The target was a YjbQ family protein.

Target sequence: MLDRKYLRTQKQGLYEITDEVKDSVAKSGIKDGLCIVHCPHSDAGVLITSFWDPLGHEDIIDDFDRIMPSKVNYQFEGDPVKASAHSKSAIAGVSLDLIISDGELKLGSSQGIFFAEYLEGVEREYLISCIE

Starting minibinder sequence: MTEEELIARFVRLMAIGHQLVQELGETPEAEELRRRGRQAQRGYTASLAALLEGVDALEAAIRRVLQ

Computed backbone of the complex, before any changes:
């Protein structure tokens, strides 16, 4: 079963979507299986990191920009911010494979699920599919 | 409360909540702290008003544990 979710991002950053994914798992009625979270954008992504580490998400975004800079020349003739967002999406990833056990999403006690925005903010889509 | 003061409060309360969850283990109180921590983090990304709301909720959950 496919669950389509939308969010409006406002700037580069990590956007907490854990509760939306948990709600989709609950609605699926699946006791044991897989939950796939997918970002169908080539310039955004999904990832898991700690929700407890204040401001650590800014460090993650800064580290991505340190590795894949938004202020250098690229062969892509568009905006360097867009070019670097493509690289960030490709390297950091666009899908998560998560475990459903006893009808619950199995996350570590500090793990959250985040939509990663690498641009200035837009209407975004992410997909959730639960498979028994 | 200034933006800087709210962010400092966010940082402090998240650290306290995180420590308490480690001490409490798998309890309903720990799960409530996790829920409020996620709310505060979501607020930080969304807006100062949402952050304040989440930080207030987290603080209340912390106080209930420490009673």
């Amino acid at each position: 079963m496919l669950d389509r979710k939308y969010l409006r991002t406002q700037k580069q950053g990590l956007y907490e979507i854990t509760d939306e994914v948990k709600d989709s798992v609950a609605k699926s009625g699946i006791k044991d299986g897989l939950c796939i979270v997918h970002c169908p954008h080539s310039d955004a992504g999904v990832l898991i990191t700690s929700f407890w580490d204040p401001l650590g998400h800014e460090d993650i975004i800064d580290d991505f920009d340190r590795i894949m800079p938004s202020k250098v020349n690229y062969q892509f003739e568009g905006d360097p911010v867009k070019a670097s967002a493509h690289s960030k999406s490709a390297i950091a990833g666009v899908s998560l494979d998560l475990i459903i056990s006893d009808g619950e999403l199995k996350l570590g006690s500090s793990q959250g699920i985040f939509f990663a925005e690498y641009l200035e903010g837009v209407e975004r889509e992410y997909l959730i599919s639960c498979i028994e | 409360m200034t933006e800087e003061e709210l962010i400092a409060r966010f940082v402090r309360l998240m650290a306290i909540g995180h420590q308490l969850v480690q001490e409490l283990g798998e309890t309903p109180e720990a799960e409530e702290l996790r829920r409020r921590g996620r709310q505060a983090q979501r607020g930080y990304t969304a807006s100062l008003a949402a952050l304040l709301e989440g930080v207030d909720a987290l603080e209340a959950a912390i106080r209930r544990v420490l009673q």

Every structure here was predicted, and the binding outcomes were computed from those models rather than measured.

The first design carried R42H, on the binder's second helix, where the arginine formed a salt bridge with target E20. Predicted binding was unchanged, so the starting sequence remained the baseline. The histidine only grazed target E16 and E20, and binder T45 lost its hydrogen bond to the backbone of target L14. Apparently neither that bond nor the arginine's salt bridge was contributing much.

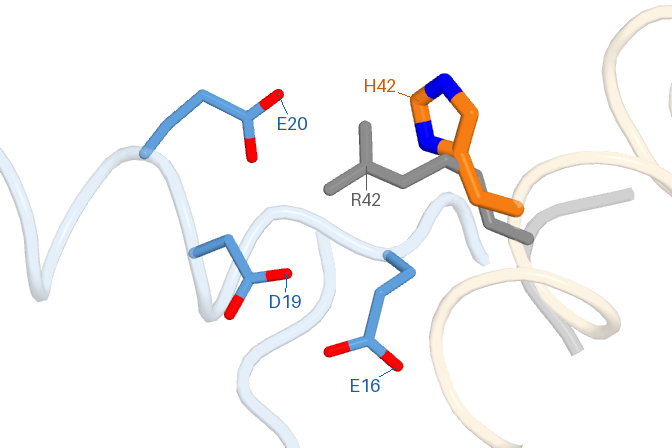
R42H beside target E16, D19 and E20, with the old side chain in gray, the new one in orange and the target residues in blue. In every panel, a dashed line is a polar contact in that particular model; a bond that most other predictions lack is treated as absent in the text.

R34F, on the same helix, replaced an arginine that lay against target F51 and S109 and hydrogen-bonded to the S109 backbone. This mutation was predicted to be neutral and was not kept. The phenylalanine gave up S109 and sat against target F51 and W52, while binder R38 gained a salt bridge with target E16. The new contacts may have roughly paid for the lost ones.

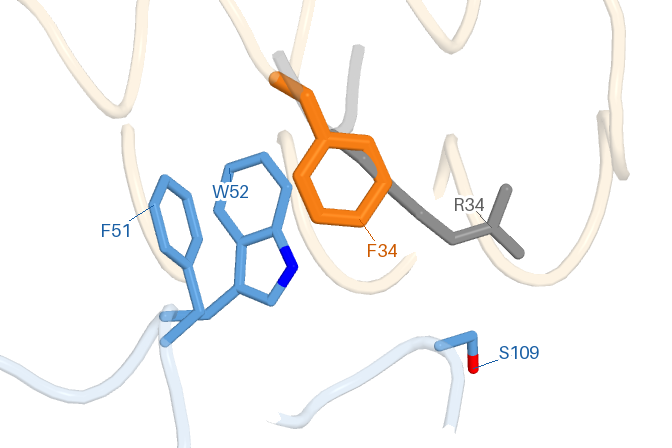
R34F with target F51, W52 and S109.

R42K put a different positive side chain in place of the arginine paired with target E20. The design was predicted to bind more tightly and became the baseline. Lysine kept the salt bridge and also rested against target E16, although binder T45 again lost its bond to target L14. A slim, flexible lysine may fit between these two glutamates more comfortably than arginine's broad guanidinium group.

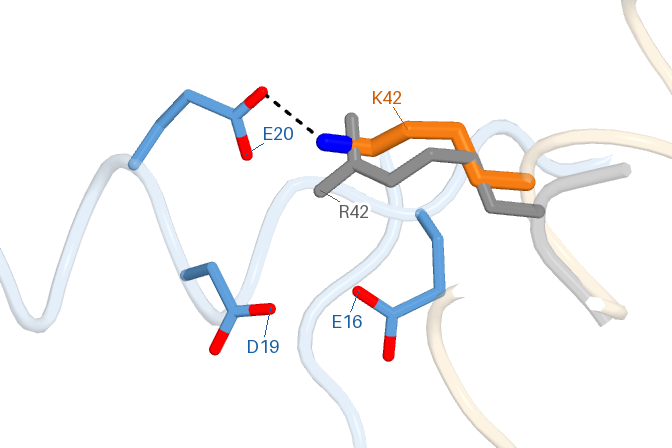
R42K near target E16, D19 and E20.

On the binder's first helix, F10P replaced a phenylalanine that contacted target P54. Predicted binding was greatly reduced, and the mutation was dropped. The binder could not be placed reliably on the target, so there were no new contacts to interpret. Proline lacks the backbone NH needed for helical hydrogen bonding, so it may have distorted the helix as well as removing the aromatic contact.

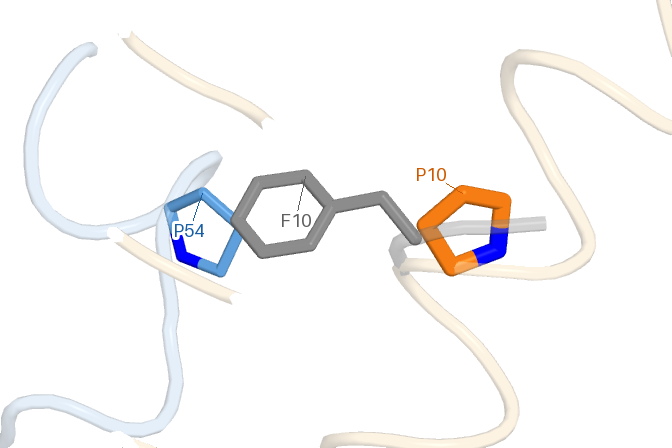
F10P and target P54.

A46V enlarged a second-helix alanine whose backbone hydrogen-bonded to target Q10. The prediction was neutral, and the baseline kept its alanine. Valine made only marginal contact with Q10. Packing shifted elsewhere, with binder Y44, for example, leaving target P54 for L55 and E58. This looked like a reshuffling of contacts with no net gain.

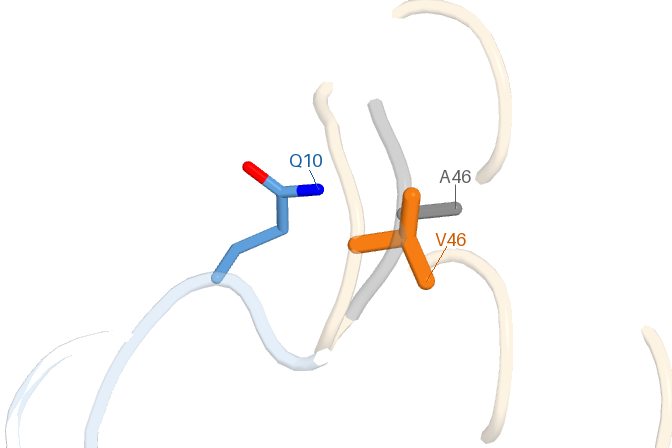
A46V next to target Q10.

K42N shortened and neutralized the lysine that touched target E16 and paired with E20. This design was predicted to bind more weakly, so lysine stayed. Asparagine still contacted E16 and hydrogen-bonded to its backbone, but the E20 salt bridge was gone. Lysine's combination of reach, shape and charge probably mattered, rather than charge alone, since histidine had lost arginine's salt bridge without a penalty.

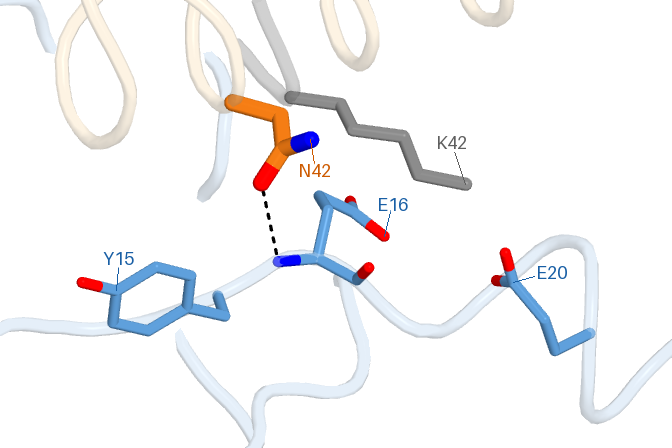
K42N among target Y15, E16 and E20.

Q41N removed one methylene from a second-helix glutamine that touched target E16, P54 and H57 and hydrogen-bonded to H57. Predicted binding improved greatly, and N41 joined K42 in the baseline. The asparagine stayed against target E16 and now hydrogen-bonded to both E16 and the backbone of target F51. Around it, binder M14 reached target F51, binder R38 packed against target D19, and binder K42 bonded to the E16 backbone. A salt bridge between binder E31 and target K22 was lost. The shorter amide plausibly let the helix settle where it could tie two separate stretches of the target together.

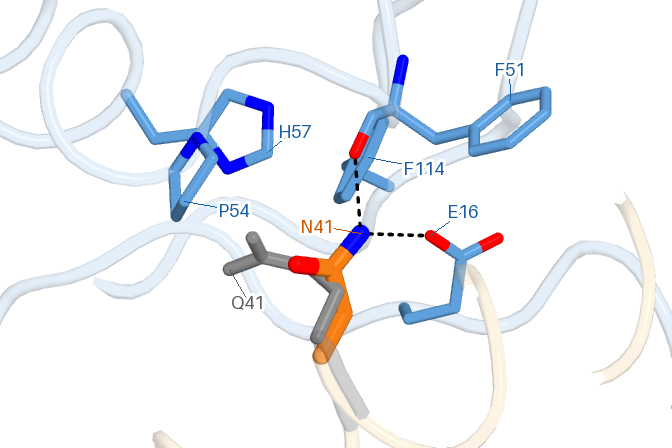
Q41N surrounded by target E16, F51, P54, H57 and F114.

K42R returned arginine to a position where lysine now touched target E16, bonded to its backbone and paired with target E20. The reversal was predicted to be deleterious and was discarded. Arginine made all the same kinds of contact, and binder E31 even regained its salt bridge with target K22. The contacts therefore did not explain the loss, though it agreed with the earlier preference for lysine.

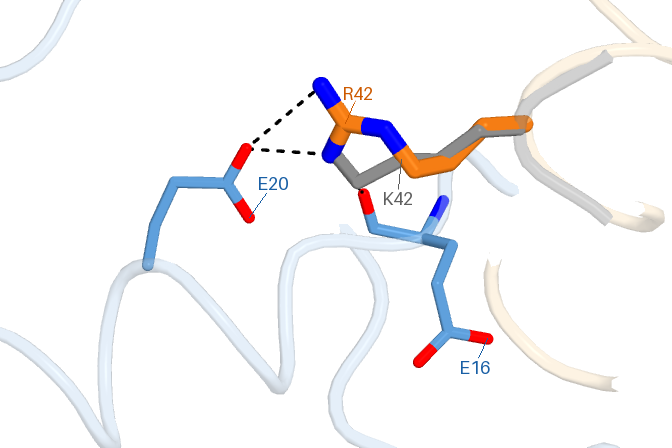
K42R with target E16 and E20.

The next design combined H18R/R35N/K42N. On the first helix, binder H18 lay against target W52 and hydrogen-bonded to target S110. On the second, binder R35 only brushed target D19, while K42 engaged target E16 and E20. The combination was predicted to bind much more weakly, and none of it was kept. R18 retained W52 and exchanged the S110 bond for a salt bridge with target D53. N35 had no consistent partner, and N42 scarcely reached E16. Binder R34 also lost its bond to the target S109 backbone. K42N had been unfavorable alone and probably contributed, but the effects of the other two mutations could not be separated.

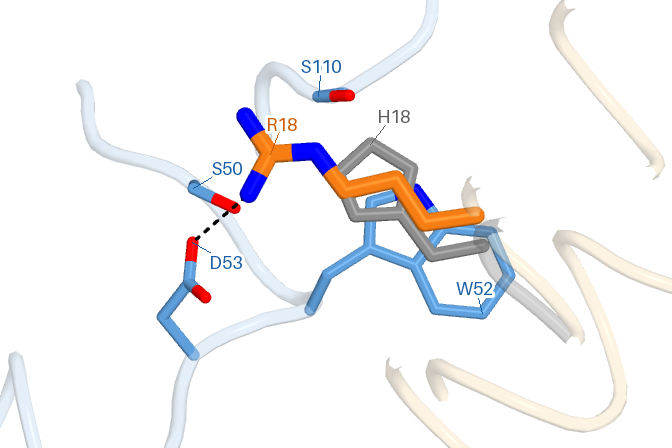
H18R near target S50, W52, D53 and S110.

R38T/N41Q/K42R changed a cluster on the second helix. Binder R38 stretched across target E16, T18, D19 and F51, forming a salt bridge with D19 despite the nearby positive charge of target K22. Binder N41 linked target E16 to the F51 backbone, and K42 spanned target E16 and E20. Predicted binding was sharply reduced, leaving the baseline as it was. T38 made only a hydrogen bond to E16, Q41 kept the F51 bond but lost E16, and R42 retained the polar contacts without the packing. Two of these mutations undid earlier gains, so the drop could not be assigned to the threonine alone.

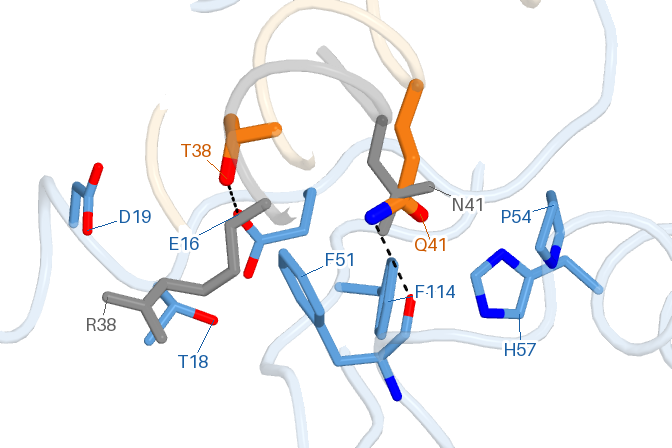
R38T and N41Q with target E16, T18, D19, F51, P54, H57 and F114.

A49E introduced a negative charge on the binder's third helix, at an alanine with no persistent target contact. It was predicted to be neutral and was not carried forward. The glutamate found no partner either, and was presumably too far from the target for its charge to matter.

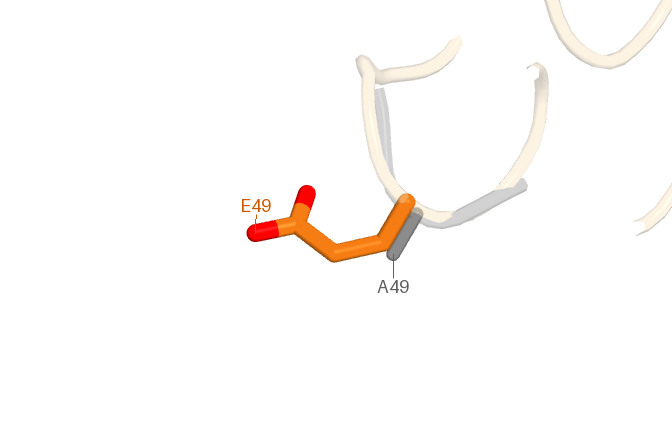
A49E, with no target residue close enough to be drawn.

L33F/R38F/N41S altered a second-helix leucine that skimmed target W52, the arginine paired with target D19, and the asparagine bridging target E16 and F51. Together they were predicted to be strongly deleterious, and the baseline stood. F33 still only skimmed W52 despite its larger size. F38 lay against target E16, T18 and F51 but lost D19, while S41 held E16 without reaching the F51 backbone. Binder R34 also lost its hydrogen bonds to target S109. The missing polar links were a plausible cause, although no single mutation was isolated.

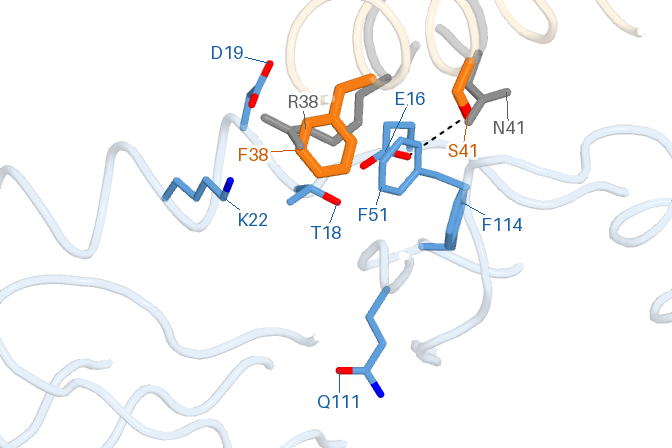
R38F and N41S among target E16, T18, D19, K22, F51, Q111 and F114.

R38K changed only the arginine that covered target E16, T18, D19 and F51 and formed the D19 salt bridge. Predicted binding was reduced, so arginine was retained. Lysine kept the E16, T18 and F51 contacts but lost D19, while remaining close to the like charge of target K22. Arginine's longer reach and broader head probably allowed it to pair with D19 while lying across the other residues. Thus binder positions 38 and 42, just one helical turn apart, preferred different positive side chains.

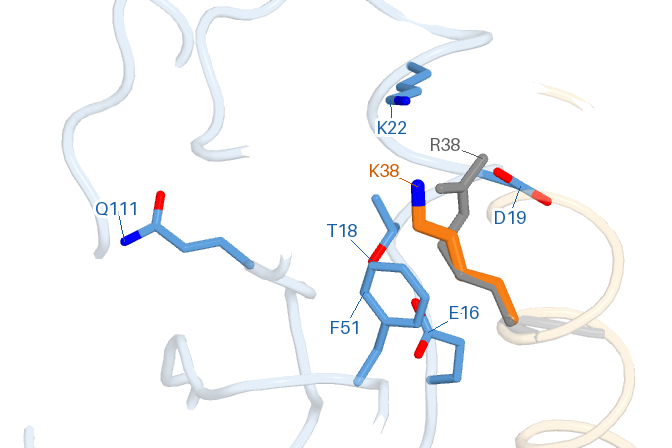
R38K beside target E16, T18, D19, K22, F51 and Q111.

F10I substituted a branched aliphatic side chain for the first-helix ring resting on target P54. The design was predicted to bind far more weakly and was set aside. Isoleucine hardly reached P54, and packing was also lost between binder M14 and target F51, binder R38 and target D19, and binder N41 and target E16. Aromatic rings often stack well on proline. Taken with F10P, this suggested that the ring helped seat the whole binder, and that hydrophobicity alone was not enough.

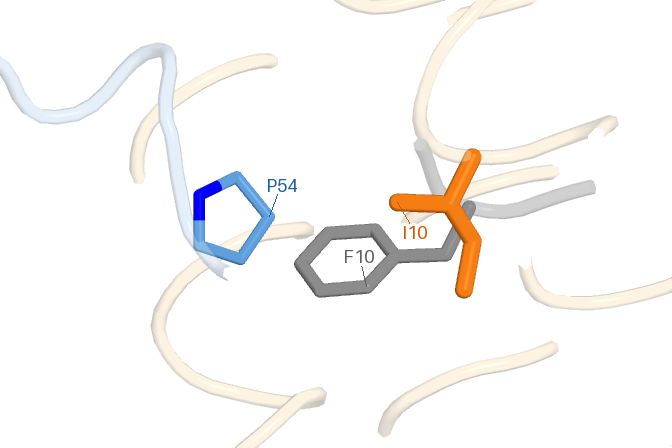
F10I next to target P54.

V21S placed a small polar residue where a first-helix valine leaned on target W52. Predicted binding was unchanged, and valine stayed in the baseline. Serine made only slight contact with W52, and binder R34 exchanged a hydrogen bond to target S109 for packing against it. The valine's contact seemed dispensable, perhaps because binder M14 and H18 also covered that tryptophan.

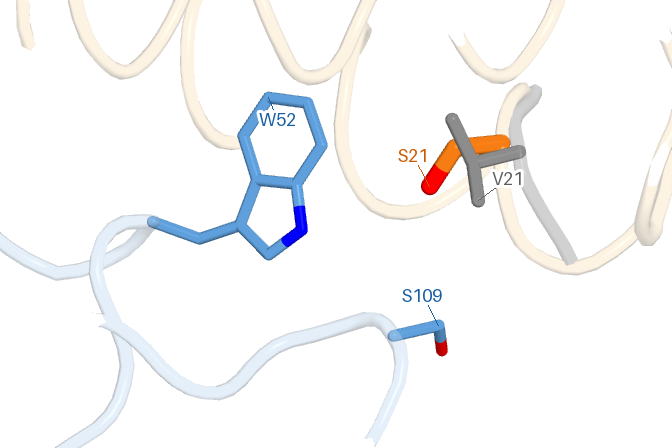
V21S with target W52 and S109.

V21A/E26S/G37A changed that same valine on target W52, a loop glutamate with no stable target contact, and a second-helix glycine that only just reached target F51. The combination was predicted to be beneficial and became the baseline. A21 still touched W52, S26 remained without a partner, and A37 packed against both F51 and W52. Binder R34 also gained packing against target W52 and S109. G37A offered a tempting explanation, since alanine can fill a small gap and favors a helix more than glycine does. It was never tested alone, however, so the gain belonged to the three mutations together.

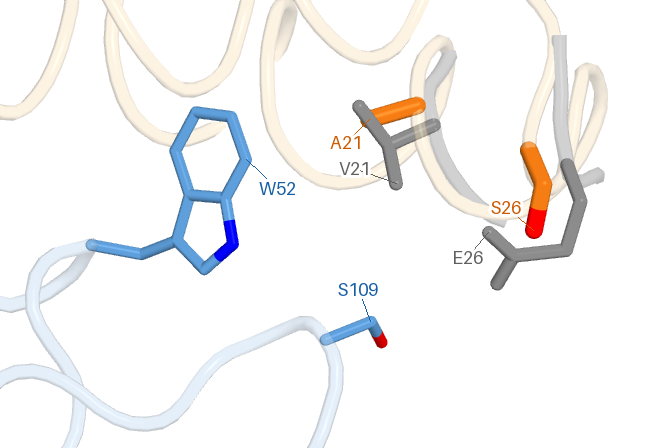
V21A and E26S, shown with target W52 and S109.

That design was the best overall. It carried V21A/E26S/G37A/Q41N/R42K, had a confidently modelled interface, and was predicted to bind much more tightly than the starting minibinder.

Final sequence: MTEEELIARFVRLMAIGHQLAQELGSTPEAEELRRRARQANKGYTASLAALLEGVDALEAAIRRVLQ

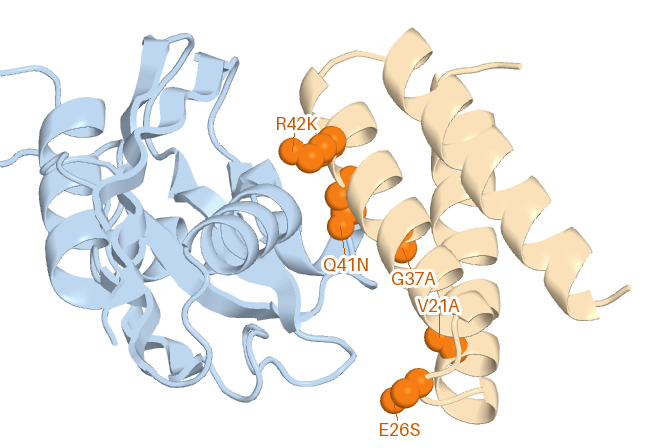
The whole final complex, with the target in pale blue, the binder in pale orange and the side chains that differ from the start as orange spheres.

For this target, the predictions favored a binder that served two neighboring surfaces. Facing the target's acidic E16, D19 and E20, they favored polar side chains of particular lengths: arginine at binder position 38 to reach D19, asparagine at 41 to link E16 with the target F51 backbone, and lysine at 42 to lie along E16 and pair with E20.

Over the target's hydrophobic F51, W52, P54 and L55, they favored phenylalanine at binder position 10 against P54. In the best model, binder V11, M14, H18 and R34 and the small alanines at 21 and 37 completed that cover. Binder H18, R34 and Y44 supplied hydrogen bonds to target S110, S109 and E58, respectively, though none of those bonds was shown to be essential. Binder positions 21, 34, 46 and 49 each tolerated the single mutation tried there.

The predictions argued against proline or isoleucine at binder position 10, replacements at 38 that gave up target D19, the longer glutamine at 41, and asparagine or arginine in place of lysine at 42. At these positions, even swaps that looked conservative changed predicted binding, so side-chain length and shape needed as much attention as chemical class.